# Mutating a minibinder against hydroxymyristoyl-ACP dehydratase

Target sequence: MDDASCGSFLIAADHPCLPGHFPGRPVVPGVVLLDEALALLFATRPGARLGSLRSVRFRLPVLPGQRVEVRQRSGEGAAVQLACRHDDETVLTASVILA

Starting binder sequence: GEIFEFRQISPSRFEARLVVPGVVARMDARVQKNDDGTYDMHFEVEIKNDDGDEYTIDLNYREDPPPPDDELLPAIYIIIYLLLRLLIRYFLRR

The predicted pose of the binder on its target:
Amino acid sequence: MDDASCGSFLIAADHPCLPGHFPGRPVVPGVVLLDEALALLFATRPGARLGSLRSVRFRLPVLPGQRVEVRQRSGEGAAVQLACRHDDETVLTASVILA
Amino acid sequence: GEIFEFRQISPSRFEARLVVPGVVARMDARVQKNDDGTYDMHFEVEIKNDDGDEYTIDLNYREDPPPPDDELLPAIYIIIYLLLRLLIRYFLRR
Repeated sequence: MDDASCGSFLIAADHPCLPGHFPGRPVVPGVVLLDEALALLFATRPGARLGSLRSVRFRLPVLPGQRVEVRQRSGEGAAVQLACRHDDETVLTASVILA
Repeated sequence: GEIFEFRQISPSRFEARLVVPGVVARMDARVQKNDDGTYDMHFEVEIKNDDGDEYTIDLNYREDPPPPDDELLPAIYIIIYLLLRLLIRYFLRR
């Protein structure tokens, strides 16, 4: 039941993913959040590889400069439930199957 | 070598393909606007490499807040491109 921290990240205001997303209203693309979260997850699990990725859901917008905490919780078998939070609100969830 | 192809099939459907040496990823995307103004996007992705490995990925993506109407197509383009690059990197090149 308890989950564990994988660390945190933020996307700087000058990050190349932001121009055009969206003019006058910069928002971090959900795929960028997923990329950072997976990098942190795999840093905690040396030797693990990505087997499958399921049920990715982006729930709330993340703005440049907002710090995002990444947490993991082991599921059944090789499954890991990945969650990203900002200010204790879930912004991303994903089911990651390790290989 | 990288080749990215992106086509709008209908107002709600898109196809894309990302090709890098040894790997082809294909995507069929369906985008539905909800009554509350958010967008649900459903992505079906198939990745194949030269060694005969095949992967299929099925995922849902919800954008909230929604992109402005005049930025929806550019946003979908960027999301699909970045998603295909991410999936190739983590599934086959990690």

The target was hydroxymyristoyl-ACP dehydratase from Pseudomonadota, possibly a single domain of it. Its site comprised a helical face from Val31 to Phe42, largely hydrophobic apart from Asp35, a stretch of strand from Arg49 to Phe58, and loops bearing His21, Phe22 and Pro61. The binder, 94 residues long, met this surface with its fifth strand, its helix and the loop between them.

All structures and changes in binding described here were computed, and none was measured. Each variant was built on and compared with the current lead, initially the starting design.

## Tyr61 to His and Leu86 to Arg

The variant with Tyr61 to His and Leu86 to Arg had far lower predicted affinity than the current lead. On the binder's strand, Tyr61 had hydrogen-bonded to the backbone of target Gly30 and rested against Val31 and Phe58. On its helix, Leu86 had covered target Val31, Leu34 and Asp35. The variant could not be placed reliably. A charge on that mostly nonpolar patch may have been costly, but the two mutations were not separated.

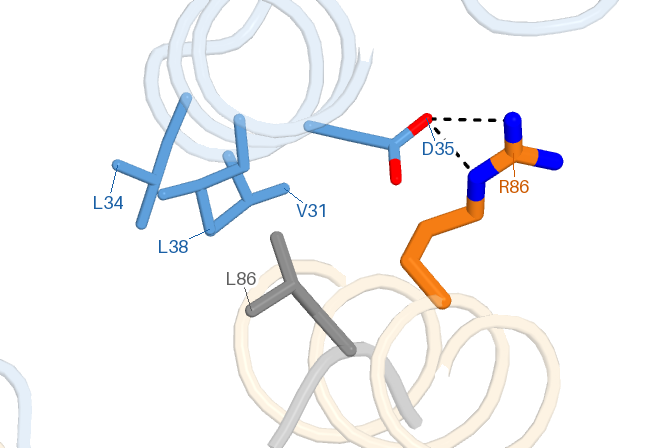
Binder Leu86 to Arg, with the old side chain gray, the new one orange, and target Val31, Leu34, Asp35 and Leu38 blue. Each close-up shows one of several predicted models, with close polar atoms joined by dashes; only those that persist from model to model count as bonds in the text.

## Ala75 to Asp

The binder with Ala75 to Asp roughly matched the current lead in predicted binding and was not kept. Ala75, on the binder's helix, had touched target Phe22. Aspartate preserved that contact and added a hydrogen bond to target His21, whose benefit may have been offset by the cost of stripping water from a carboxylate.

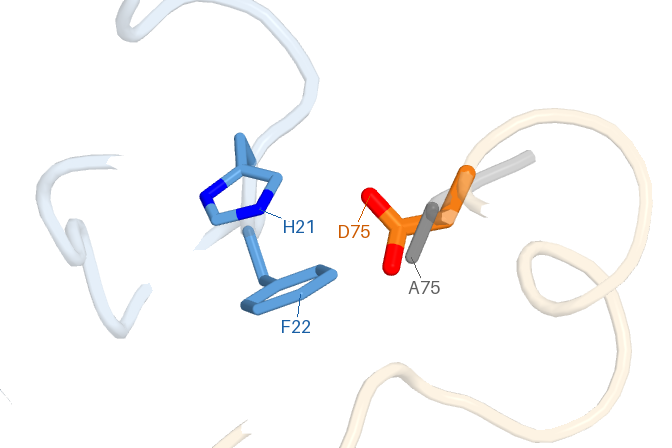
Binder Ala75 to Asp beside target His21 and Phe22.

## Pro68 to Leu and Leu86 to Asp

With Pro68 to Leu and Leu86 to Asp, the binder was predicted to hold the target far less firmly. Pro68, in the binder's loop, had only grazed target Phe22 and Arg25, whereas Leu86 had lain against the target helix. No dependable pose emerged. An aspartate there would remove hydrophobic surface and put a negative charge near target Asp35, although losing the rigid proline could also have contributed.

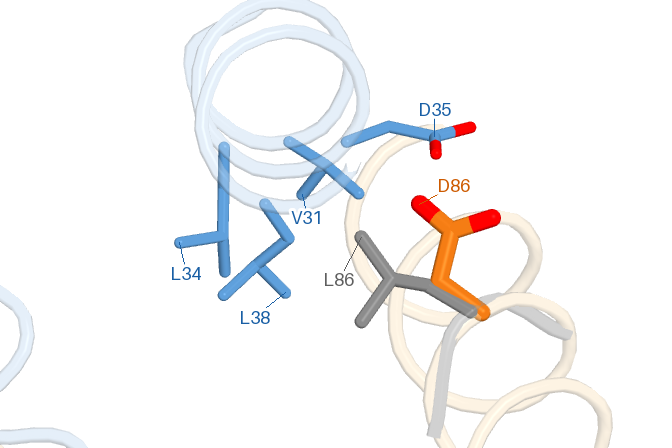
Binder Leu86 to Asp, laid onto the earlier design's pose, with target Val31, Leu34, Asp35 and Leu38.

## Asn60 to Tyr and Glu71 to Gln

Between the current lead and the variant with Asn60 to Tyr and Glu71 to Gln, neither was clearly the better predicted binder, so the lead stayed. Binder position 60 went from brushing target Val56 to sharing a backbone hydrogen bond with it. On the binder's helix, Gln71 gave up the glutamate's contact with target Pro23, while binder Pro65 picked up target Arg25. These changes may have cancelled out or simply mattered little.

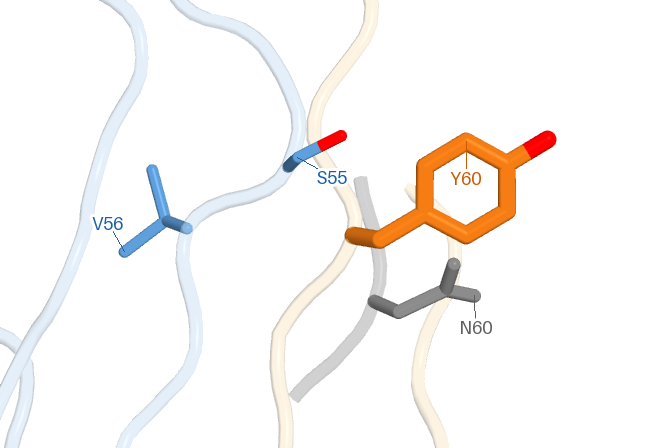
Binder Asn60 to Tyr beside target Ser55 and Val56.

## Leu86 to Gln

For Leu86 to Gln, predicted binding got worse. The leucine's fit against target Val31, Leu34 and Asp35 gave way to a complex too uncertain to interpret. Since this mutation stood alone and glutamine is neutral, an added charge was not needed to do harm here. Losing the leucine's nonpolar fit was probably enough.

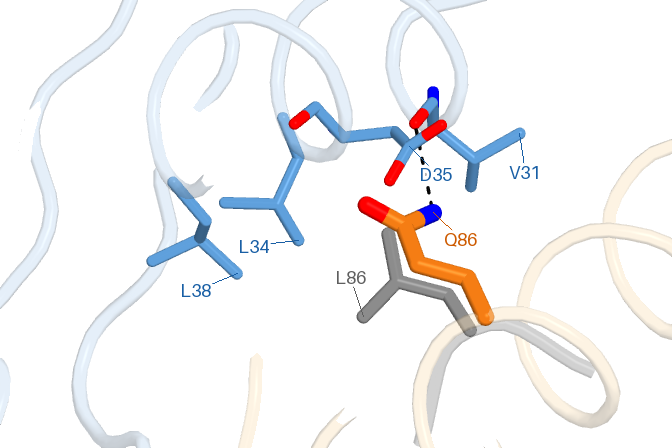
Binder Leu86 to Gln with target Val31, Leu34, Asp35 and Leu38.

## Tyr61 to Leu and Ile78 to Leu

The variant with Tyr61 to Leu and Ile78 to Leu had higher predicted affinity and became the current lead. Binder Leu61 settled against target Val56, giving up the tyrosine's hydrogen bond to Gly30 and its contacts with Val31 and Phe58. On the binder's helix, Ile78 had scarcely reached target Gly20, but Leu78 lay against His21 and Pro29. Binder Arg62 also came to rest on target Arg57. Better nonpolar fit plausibly outweighed the lost hydrogen bond, though neither mutation could be credited alone.

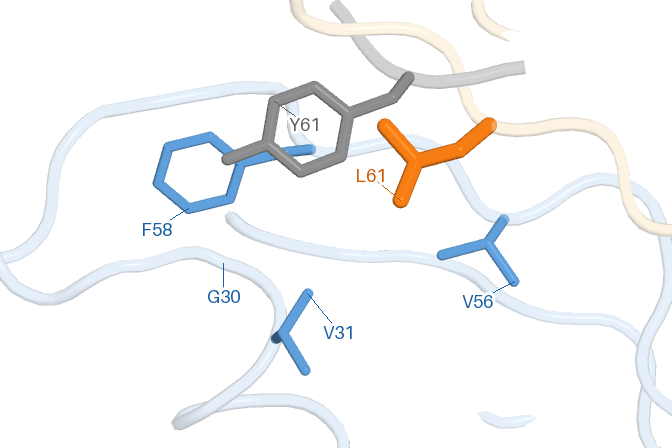
Binder Tyr61 to Leu among target Gly30, Val31, Val56 and Phe58.

## Leu86 to Ile

The binder with Leu86 to Ile underperformed the current lead in predicted binding. In this lead, Leu86 contacted target Leu34, Asp35 and Leu38. Isoleucine met Val31 and Asp35 but missed both target leucines. Binder Arg62 also lost its backbone hydrogen bond to target Val56, and new contacts from binder Tyr55 and Ile57 to the target strand did not compensate. Isoleucine branches closer to the backbone, so shape appeared to matter as well as hydrophobicity.

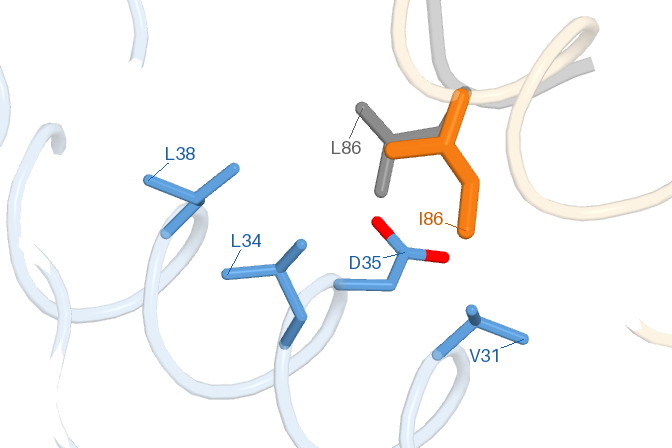
Binder Leu86 to Ile with target Val31, Leu34, Asp35 and Leu38.

## Leu59 to Glu

With Leu59 to Glu, the binder was expected to hold the target about as firmly, and leucine was retained. This strand residue had touched target Leu53 and Val56. Glutamate kept the Leu53 contact, hydrogen-bonded to target Ser52 and formed a salt bridge with Arg54, but binder Asn60 lost its backbone bond to target Val56. The new polar contacts seemed only to repay what was given up.

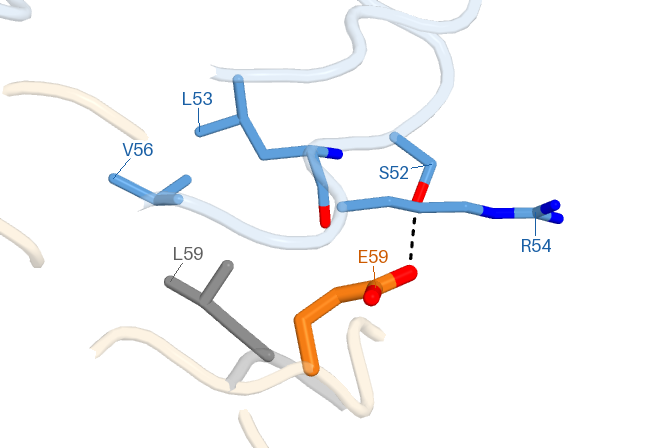
Binder Leu59 to Glu beside target Ser52, Leu53, Arg54 and Val56.

## Leu78 to Arg

Of the current lead and the Leu78 to Arg variant, neither stood out as the better predicted binder, and Leu78 stayed. Arginine still lay against target His21 and Pro29 and added hydrogen bonds to the backbone of Cys17 and Pro19. Its aliphatic stem probably stood in for leucine, while its charged tip brought little net benefit.

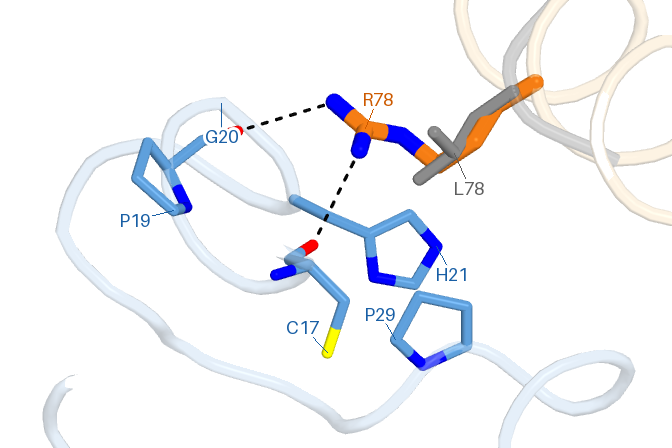
Binder Leu78 to Arg with target Cys17, Pro19, Gly20, His21 and Pro29.

## Pro65 to Ile

For Pro65 to Ile, predicted binding got far better, and the variant became the current lead. In the binder's loop, proline had contacted target Leu60 and Pro61. Isoleucine kept both and reached Arg59 as well. Along the binder's strand, Leu59 gained contact with target Ser55, and Asn60 gained a backbone hydrogen bond with target Arg54. Removing the proline ring may have let the strands pair more fully while supplying a larger nonpolar side chain.

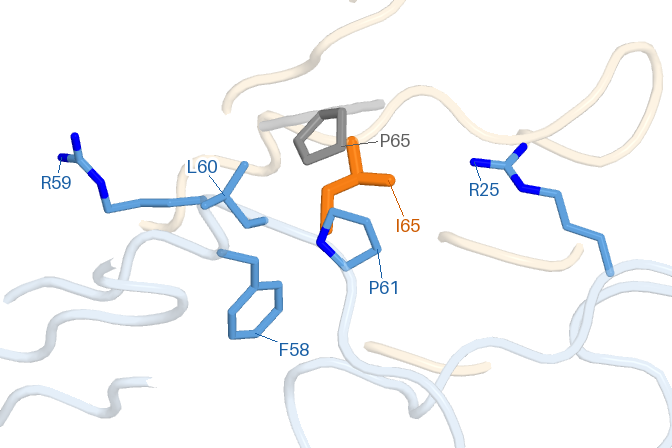
Binder Pro65 to Ile with target Arg25, Phe58, Arg59, Leu60 and Pro61.

## Tyr55 to Glu and Glu71 to Trp

The variant with Tyr55 to Glu and Glu71 to Trp had lower predicted affinity than the current lead. Binder Tyr55 had made no lasting contact, and glutamate only skimmed target Gly51. Binder Trp71 added target Pro23 to the existing Phe22 contact, and binder Leu82 reached target Pro29. However, binder Ile65 lost target Arg59 and Pro61, and binder Tyr90 lost its bond to the backbone of target Asp35. Either mutation may have shifted the binder away from more valuable contacts.

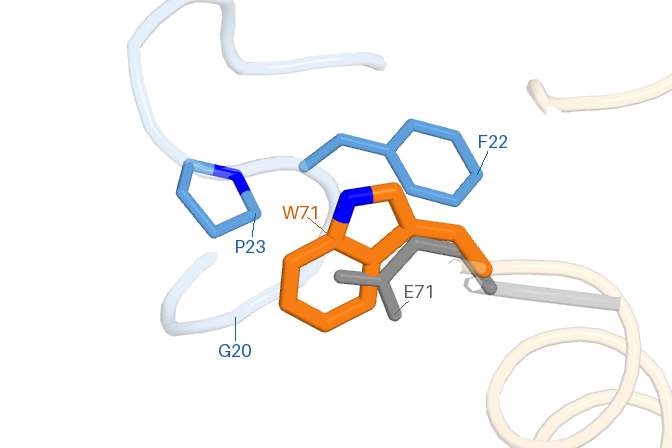
Binder Glu71 to Trp beside target Gly20, Phe22 and Pro23.

## Phe91 to Met

The binder with Phe91 to Met was predicted to outbind the current lead and replaced it. Near the end of the binder's helix, phenylalanine had found no stable partner on the target. Methionine lay against target Leu50 and made a backbone hydrogen bond to Arg49. Neighbouring binder Tyr90 gained contact with target Asp35 and Ala39, plus a backbone bond with Leu50. The slimmer, flexible side chain probably let this end of the helix seat more closely.

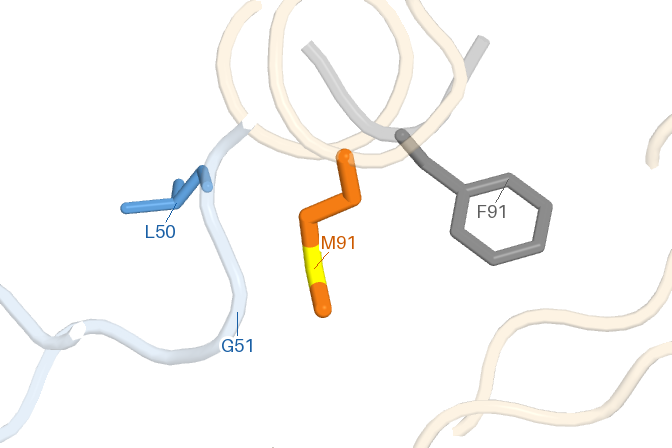
Binder Phe91 to Met beside target Leu50 and Gly51.

## Tyr90 to His

With Tyr90 to His, the modelled binder held the target about as firmly, and tyrosine was kept. Histidine preserved the hydrogen bonds to target Asp35 and Leu50 and the contacts with Leu38, Ala39 and Phe42, though not the bond to the Ala39 backbone. Binder Arg93 traded contact with target Phe42 for a bond to the Gly47 backbone. A smaller hydrogen-bonding ring apparently did much the same job.

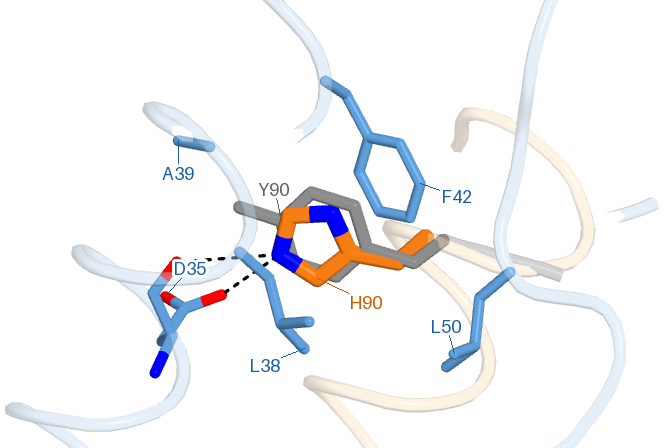
Binder Tyr90 to His among target Asp35, Leu38, Ala39, Phe42 and Leu50.

## Asp64 to Tyr and Pro68 to Ile

Between the current lead and the variant with Asp64 to Tyr and Pro68 to Ile, the lead was by far the better predicted binder. In the binder's loop, Asp64 had formed a salt bridge with target Arg57, touched Arg59 and shared a backbone bond with Phe58. Tyrosine met only target Pro61. Binder position 68 moved from target Phe22 to Arg25. Although binder Glu63 gained a bond to target Gly30, binder Leu59 and Asn60 both lost hold of target Arg54. The pair seemed to disturb the strand pairing, with each mutation's share unresolved.

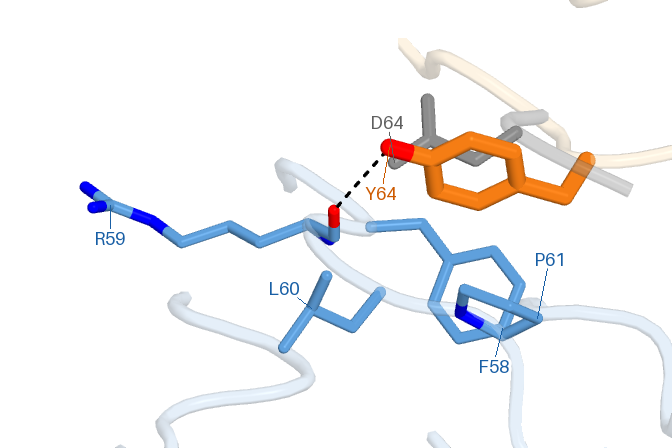
Binder Asp64 to Tyr, with the old binder laid onto the new pose, beside target Phe58, Arg59, Leu60 and Pro61.

## Met91 to Glu

For Met91 to Glu, predicted binding got worse. Glutamate lost methionine's contacts with target Arg49 and Leu50 and formed no lasting salt bridge with that arginine. Binder Tyr90 also lost its hydrogen bonds to target Asp35. Flexibility alone thus looked insufficient, probably because a carboxylate is a poor partner for target Leu50.

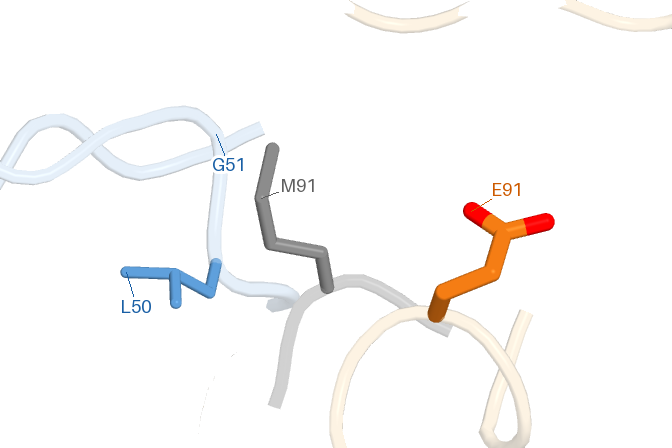
Binder Met91 to Glu beside target Leu50 and Gly51.

## Glu63 to Gln and Leu82 to Thr

The variant with Glu63 to Gln and Leu82 to Thr had predicted affinity similar to the current lead and was not carried forward. Gln63 on the binder's strand still touched target Phe58, and Thr82 on its helix still touched target Val31. Contacts lapsed elsewhere, including binder Ala75 with target Phe22 and binder Leu86 with target Leu38. The contacts did not explain why those losses cost so little.

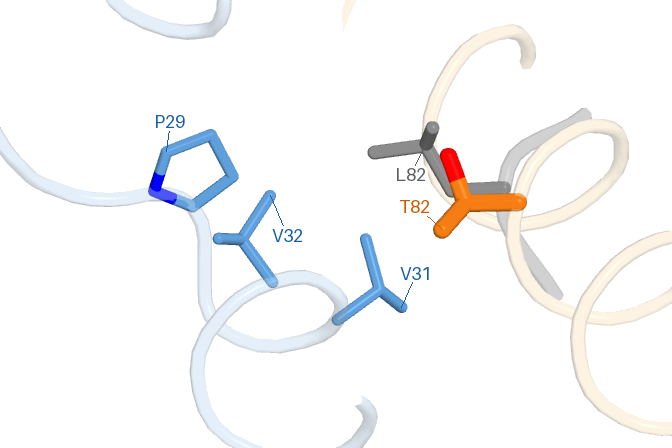
Binder Leu82 to Thr with target Pro29, Val31 and Val32.

## Met91 to Tyr

The binder with Met91 to Tyr fell short of the current lead in predicted binding. Tyrosine kept the contacts with target Arg49 and Leu50, and both touched and hydrogen-bonded to Gly51. Yet binder Tyr90 lost the very contacts it had gained when methionine arrived. As with the original phenylalanine, a bulky ring at position 91 appeared to keep its neighbour from seating fully.

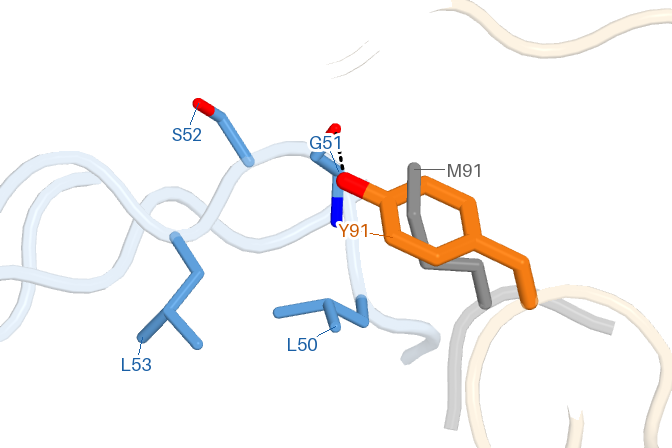
Binder Met91 to Tyr beside target Leu50, Gly51, Ser52 and Leu53.

## The final lead: Tyr61 to Leu, Pro65 to Ile, Ile78 to Leu and Phe91 to Met

The best design carried these four mutations. It was predicted to bind far better than the starting design, with a confidently modelled interface.

Final binder sequence: GEIFEFRQISPSRFEARLVVPGVVARMDARVQKNDDGTYDMHFEVEIKNDDGDEYTIDLNLREDIPPPDDELLPAIYLIIYLLLRLLIRYMLRR

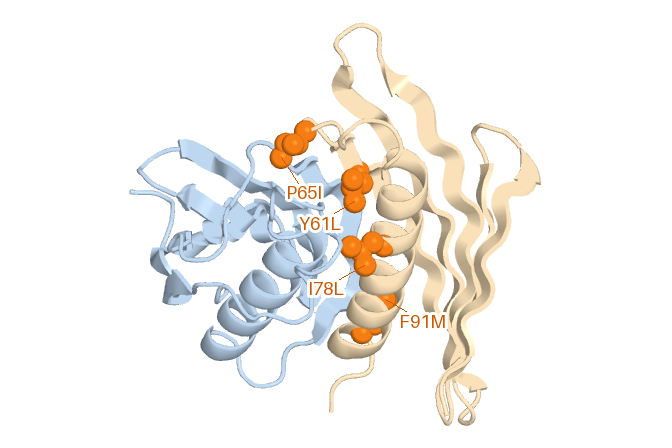
The final complex, with the target pale blue, the binder pale orange and the side chains that differ from the start as orange spheres.

## What the predictions favored for this target

The predictions favored a binder strand whose backbone, at positions 60, 62 and 64, paired with target Arg54, Val56 and Phe58. In the adjoining binder loop, isoleucine served far better than proline at position 65, and Asp64 supplied a negative charge opposite target Arg57. Binder Leu61 covered target Val56 and Phe58, and helped when introduced together with Leu78.

On the binder's helix, the preferred side chains were leucine at 86 against target Leu34 and Leu38, a hydrogen-bonding ring at 90 facing target Asp35, and flexible, nonpolar methionine at 91 against target Leu50. Binder position 78 accepted either leucine or arginine over target His21 and Pro29.

The predictions argued against polar or beta-branched residues at binder position 86, against aromatic rings or glutamate at 91, and against replacing Asp64 and Pro68 together with bulkier residues. Extra hydrogen bonds or salt bridges from binder positions 59, 75 and 78 brought no clear advantage. The predicted gains came with nonpolar side chains that appeared to fit the surface and let their neighbours settle against it.